# Fitting a minibinder to a phosphohydrolase helix

A leucine juts from one helix of a Burkholderiales phosphohydrolase, with a tryptophan, an isoleucine and a methionine on neighboring turns. Further along, this greasy strip gives way to lysines and arginines. That surface was the target for a helical minibinder of 94 residues.

Target sequence: MTPSHWILTADGTDQHINGLQLLVQNKAPRIEVIAHSLAQINRFTGHAARPYSVAEHSILVADILDAQGHNCHVQRLGLMHDAHECMTGDAASPVKWVLNLAWIMFENPLAKLVRQHYHLQTAHTAYRHLVKHADLTALATERRDLMPFKAARNLLWDVIDRPGREVPALEAVSLNTPVREAMTWKHHRDTFLQRYELLTAQCQQMPGATA

Starting binder: MTFEEVKEKLEKKYEENPEKFKEKVANVLALQYIKMLEEKGVNDADLDEIREVFQDYVEDEIDDAIASLASNYLKYGKGLDLDDEDAHDLDNLD

Backbone model:
């Protein structure tokens, strides 16, 4: 029996992080713990112009999917797509690339655990491509508004800058505003939770789309 | 060949038969991971569990999986020394 590793979560739980073992037990963090953690994990390794959390990103992805007219299952999948980062932290793509197979074996079972526990696997199978596109749109918007990127000076980002397949930033949204600058992590925690509860209630009323 | 040339050849193989390509890549990555574990003295790993993780990964992140395989191809020459028949289809891109 392989020893398990754990982290102490915000609700006082010793949360184990051996994803394959956790999948058998179906033991994922409570949604309140997820929201608490994601609101304090900043993206871009802290290099954005202001603190920009995984929670704020997750809300943006759900908002993009909503504006595109997708149903509550798609929006709920989008909101929760990075929820496992409450256990892994946020790792930029270069870190994942360096760690390669070991990172995949760490992250992917934990992401699957969240989908299993929160009944997201059917939506994932059906709609993951929509969430991927919304995630890239969020990334393009985040780079425009929050990163000191200049195309003439900096290396292009392959996932959004590929010729013929460029991903545009949102025109109707600005992420670098005085209102957003004044928001605290607790605002994004509460907004994430409220969106989760709303979308979960909506999905329970929508026949044929739960698992 | 350059990294981009290897990647383009793998992308062509993916486009020719996406489902078979994904299955082959997932198996190759799982066997590479088991070989890494064996080199560290871990020889009781469950191949089926590991393969399932990489099947999910390849389904969700095919572009990254292709890039990883292309990097390994360049680092280790034209072939990965694997016993699996499916892996040998990916050893010769010329």
């Amino acid at each position: 029996m392989t020893p398990s590793h754990w982290i102490l979560t915000a609700d006082g739980t010793d949360q184990h992080i051996n994803g394959l073992q956790l999948l058998v037990q179906n033991k994922a963090p409570r949604i309140e713990v997820i929201a608490h953690s994601l609101a304090q994990i900043n993206r871009f390794t802290g290099h954005a112009a202001r603190p920009y959390s995984v929670a704020e990103h997750s809300i943006l992805v759900a908002d993009i999917l909503d504006a595109q007219g997708h149903n509550c299952h798609v929006q709920r999948l989008g909101l929760m797509h990075d929820a496992h980062e409450c256990m892994t932290g946020d790792a930029a793509s270069p870190v994942k690339w360096v760690l390669n197979l070991a990172w995949i074996m760490f992250e992917n079972p934990l992401a699957k655990l969240v989908r299993q526990h929160y009944h997201l696997q059917t939506a994932h199978t059906a709609y993951r491509h929509l969430v991927k596109h919304a995630d890239l749109t969020a990334l393009a918007t985040e780079r425009r508004d929050l990163m000191p990127f200049k195309a003439a000076r900096n290396l292009l980002w392959d996932v959004i800058d590929r010729p013929g397949r460029e991903v545009p930033a949102l025109e109707a949204v600005s992420l670098n505003t005085p209102v957003r600058e004044a928001m605290t992590w607790k605002h994004h925690r509460d907004t994430f939770l409220q969106r989760y509860e709303l979308l979960t209630a909506q999905c329970q009323q929508m026949p044929g789309a739960t698992a | 060949m350059t990294f981009e040339e290897v990647k383009e050849k793998l992308e062509k193989k993916y486009e020719e038969n996406p489902e078979k390509f994904k299955e082959k890549v997932a198996n190759v990555l799982a066997l590479q991971y088991i070989k890494m574990l064996e080199e560290k003295g871990v020889n009781d790993a469950d191949l089926d569990e590991i393969r399932e993780v990489f099947q999910d990964y390849v389904e969700d992140e095919i572009d990254d999986a292709i890039a990883s395989l292309a990097s390994n191809y360049l680092k280790y020459g034209k072939g990965l020394d694997l016993d699996d028949e499916d892996a040998h289809d990916l050893d010769n891109l010329d």

All structures and binding outcomes here were computed, not measured.

In the starting model, the binder's second and third helices covered target L101, I104 and M105, while its acidic side chains paired with target K112, R128 and K132. Each candidate was made from the best design so far and compared with it. All substitutions are in the binder.

## D84G

Binder D84 sat in a loop, with no lasting hold on the target. D84G was predicted to make the binder neither tighter nor looser, and was not kept. The glycine made no steady contact either, so the lost charge probably mattered little to the interface.

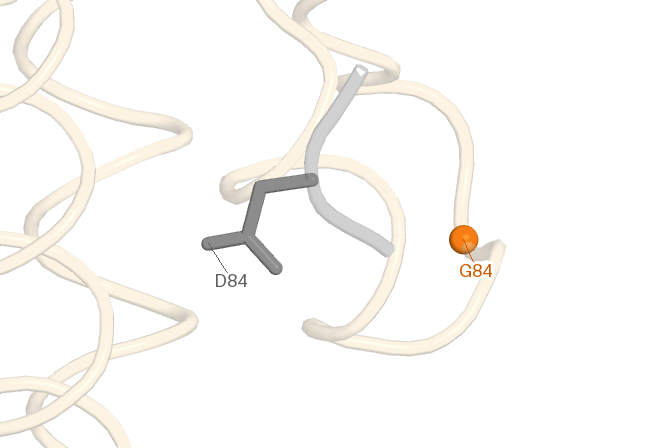
D84G with the old binder laid onto the new pose and no target residue near enough to draw; close-ups show old side chains in gray, new ones in orange and target residues in blue. Each close-up shows one of several predicted models, with close polar atoms joined by dashes; the text goes by what most predictions agree on, which may be fewer bonds.

## Y33L, V53E and F54W

These positions lay in the hydrophobic center. Binder Y33, on helix 2, rested against target L101 and M105. On helix 3, V53 touched target M105 and P109, and F54 covered target L101, I104 and M105.

With these substitutions swapped in, the binder ended up far weaker in the prediction, and they were discarded. No reliable bound arrangement emerged, so there were no new contacts to read. A smaller side chain at 33, a charge at 53 or a bulkier ring at 54 could each have spoiled the fit.

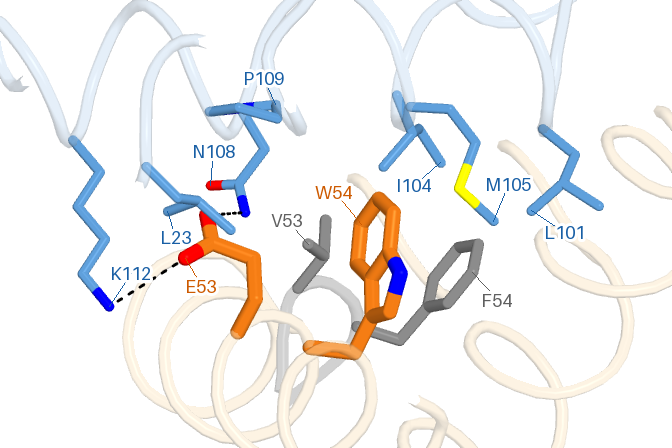
V53E and F54W beside target L101, I104, M105 and P109.

## E61D

Binder E61, in the loop after helix 3, formed a salt bridge with target K132. E61D was computed to be neutral for binding, and the glutamate stayed. Aspartate made the same bridge, suggesting that the flexible lysine could reach either acid.

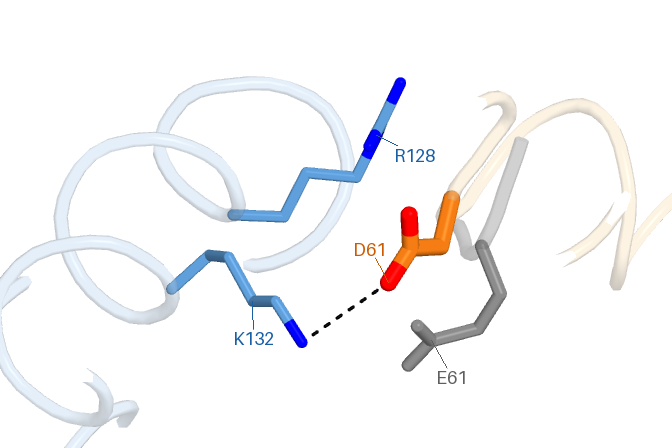
E61D with target R128 and K132.

## D81Y

Binder D81 was another loop residue without a steady partner on the target. The D81Y variant's predicted binding paralleled that of the best design so far, so it was set aside. The tyrosine found no partner either, and its ring apparently had nothing to contribute there.

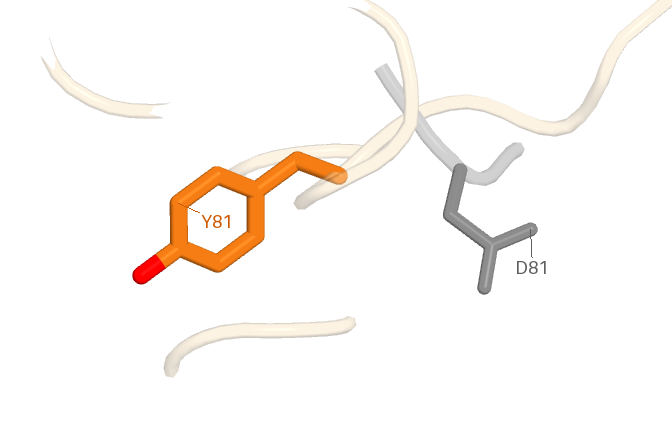
D81Y with the old binder laid onto the new pose and no target residue close enough to draw.

## K78G

Binder K78 also lay in a loop and made no sustained contact with the target. The predicted binding outlook for K78G was positive, and it became the best design so far.

The contacts did not explain this, since the glycine stayed clear of the target too. It may have eased the loop's backbone, or removing a positive charge may have suited a site rich in basic residues.

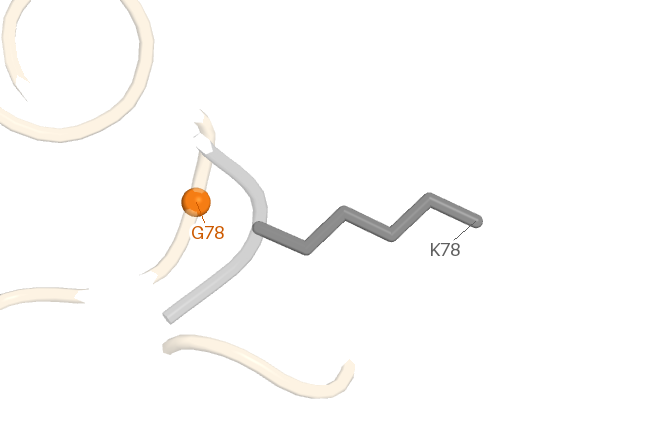
K78G, with no target residue within drawing range.

## N72L

Binder N72, on helix 4, only grazed target N100. N72L was predicted to make a tighter binder and was carried forward.

The leucine settled against target L101. Elsewhere, binder Q32 also reached that residue, D60 leaned against target R128, and S68 gained a backbone hydrogen bond with target N100. Replacing a polar amide with a hydrocarbon side chain likely extended the nonpolar pocket around the target's leucine.

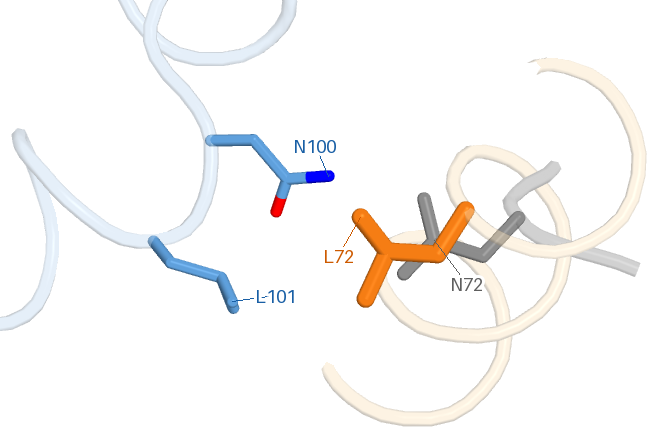
N72L next to target N100 and L101.

## Q32L, E52D and S68L

Binder Q32 lay against target L101, E52 formed a salt bridge with target K112, and S68 hydrogen-bonded to target N100. With all three swapped, the modelled binder bound much like the best design so far, which stayed in place.

Binder L32 only brushed target L101, and the shorter D52 lost the salt bridge. L68 traded its predecessor's hydrogen bonds for contact with target W97. That new packing may have offset the losses, or none of these contacts may have counted for much.

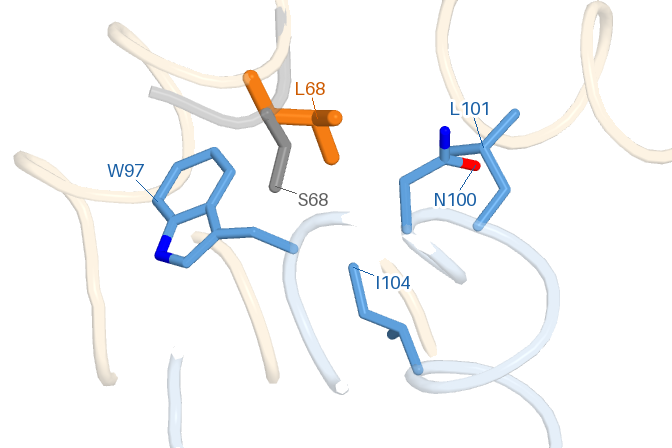
S68L among target W97, N100, L101 and I104.

## Y57I, D60R and D64Y

On helix 3, binder Y57 lay against target I104, while D60 hydrogen-bonded to target H124 and formed a salt bridge with R128. Binder D64, on helix 4, touched target W97. Together, the substitutions were predicted to be highly unfavorable for binding, and none was kept.

Binder Y64 reached target W97 and I104, but I57 merely skimmed target N108. R60 still touched target H124 and R128, yet lost the salt bridge and brought its positive charge near target R115. The bridges from binder E52, D56 and E61 vanished too. Reversing a charge in front of a basic surface was a plausible cause, though the other substitutions may have contributed.

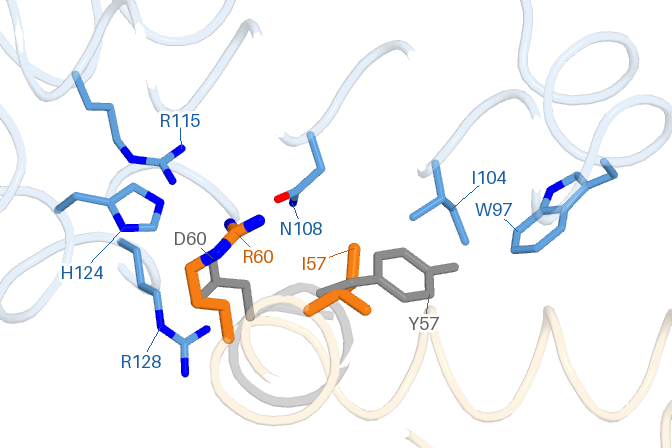
D60R and Y57I with target I104, N108, R115, H124 and R128.

## Q32P, F54Y and L72F

Binder Q32, F54 and L72 all pressed on target L101, with F54 also covering target I104 and M105. This variant's computed binding fell far short of the best design so far, and it was dropped.

The model could not place the binder with confidence. Proline can disrupt a helix, tyrosine would put a hydroxyl into a greasy contact, and phenylalanine takes more room than leucine. Their effects could not be separated.

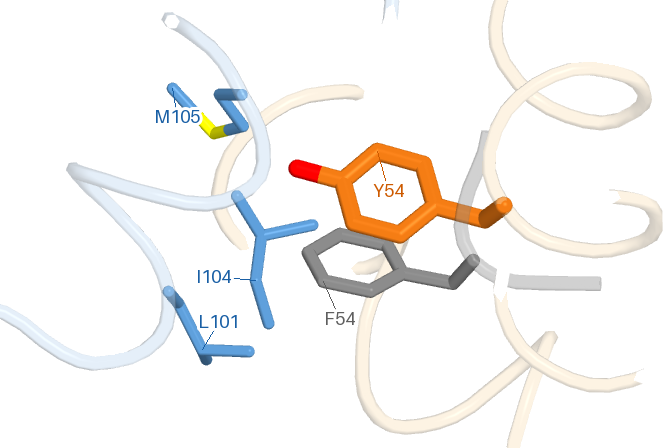
F54Y facing target L101, I104 and M105.

## V53Y

Binder V53 nestled against target M105 and P109. The predicted outlook for V53Y was strongly negative, so valine remained.

The tyrosine kept those partners, reached target L20 and hydrogen-bonded to target N108. Farther away, binder E4, E11 and M36 picked up contacts with target D158, R165 and A102, respectively. However, binder L29 lost target L101, I50 lost target M105, and E52 lost its bridge to target K112. The large ring probably shifted the binder, gaining peripheral contacts at the expense of central ones.

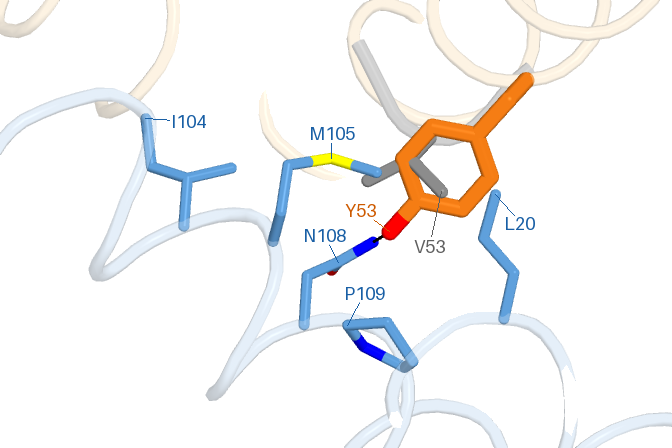
V53Y with target L20, I104, M105, N108 and P109.

## Y57S

Binder Y57 rested its ring on target I104. Y57S was predicted to give a looser binder and was not adopted. Serine made only glancing contact with target I104 and N108, and was likely too small and polar to replace the ring's broad surface.

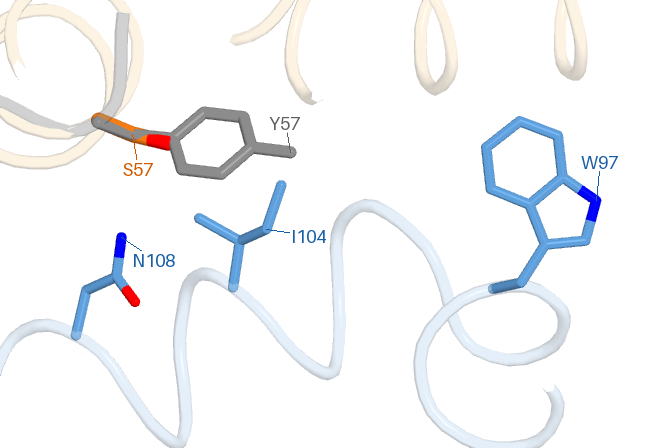
Y57S near target W97, I104 and N108.

## L29F, M36E and V42I

Binder L29 and M36, both on helix 2, touched target L101, while V42 sat in a loop without a steady target contact. With these swapped in, the binder came out stronger in the prediction, and all three were carried forward.

Binder F29 kept the contact with target L101, E36 only brushed it, and I42 stayed uninvolved. Binder Y33 also reached target A102, and E49 met target L20. The larger ring at 29 may have filled the pocket better, but no candidate tested it alone.

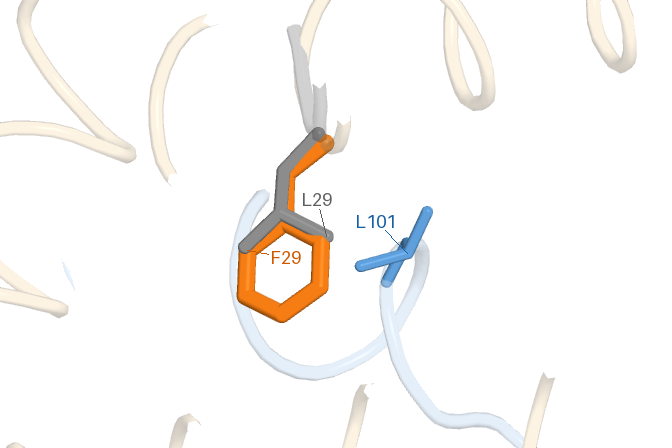
L29F beside target L101.

## Y57D

In the updated design, binder Y57 lay against both target I104 and N108. Y57D was computed to be unfavorable for binding, and tyrosine stayed.

Aspartate touched the same residues and added a hydrogen bond to target N108, so the contacts alone did not account for the loss. Taken with Y57S, the result suggested that a small polar side chain could not stand in for the ring beside a hydrophobic isoleucine.

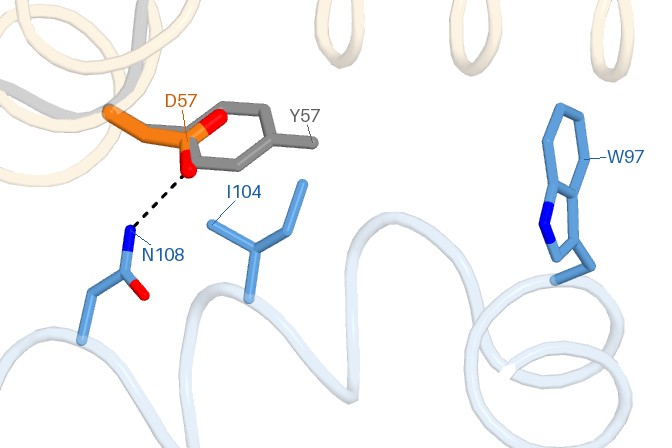
Y57D with target W97, I104 and N108.

## L72I

Binder L72 now touched both target N100 and L101. The L72I variant underperformed the best design so far in predicted binding and was set aside.

Isoleucine kept target L101 but lost N100. It is the same size as leucine but branches closer to the backbone, so shape probably mattered here as well as hydrophobicity.

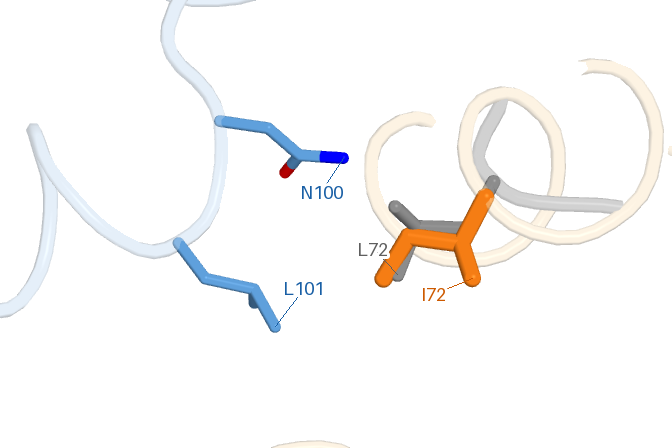
L72I next to target N100 and L101.

## E52L, E61D and L72F

Binder E52 by now only grazed target K112, E61 formed its salt bridge with target K132, and L72 spanned target N100 and L101. The predicted outlook for this combination was strongly negative, and it was not kept.

Binder L52 had no steady partner, D61 preserved the bridge, and F72 touched target N100 but not L101. Binder D64 and S71 gained hydrogen bonds to target W97, while D60 stopped leaning on target R128. E61D had been neutral alone, and both candidates containing L72F fared far worse. That cast suspicion on the phenylalanine, though it was never tested by itself.

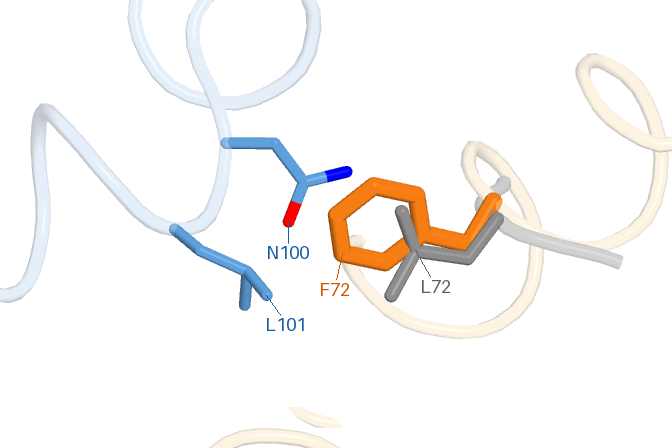
L72F with target N100 and L101.

## The best design overall

The best design carried L29F, M36E, V42I, N72L and K78G. It was predicted to bind far better than the starting binder, with a confidently modelled interface.

Final binder: MTFEEVKEKLEKKYEENPEKFKEKVANVFALQYIKELEEKGINDADLDEIREVFQDYVEDEIDDAIASLASLYLKYGGGLDLDDEDAHDLDNLD

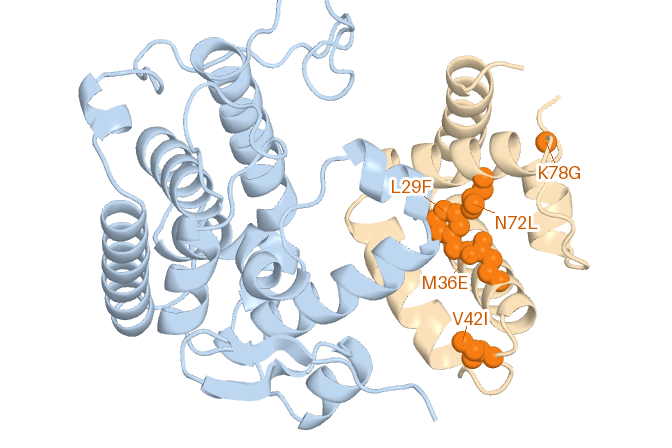
The final complex, with the target in pale blue, the binder in pale orange and side chains that differ from the start as orange spheres.

## What this target wants

The predictions favor a closely fitted hydrophobic pocket around target L101, lined by binder F29, Q32, Y33, F54 and L72, with I50 and V53 joining the cover over target M105. Single substitutions favored leucine over asparagine or isoleucine at 72, compact valine over tyrosine at 53, and tyrosine over serine or aspartate at 57, beside target I104.

Toward the basic edge, the models favor acids: binder D56 for target K112, E59 and D60 for target R128, and either glutamate or aspartate at 61 for target K132. Away from the interface, glycine was favored at 78, while the substitutions at 81 and 84 made little predicted difference.

The predictions argue against bulk at 53 and small polar residues at 57. More tentatively, since the evidence came from combined substitutions, they discourage a positive charge at 60, proline in helix 2, larger rings at 54 and phenylalanine at 72.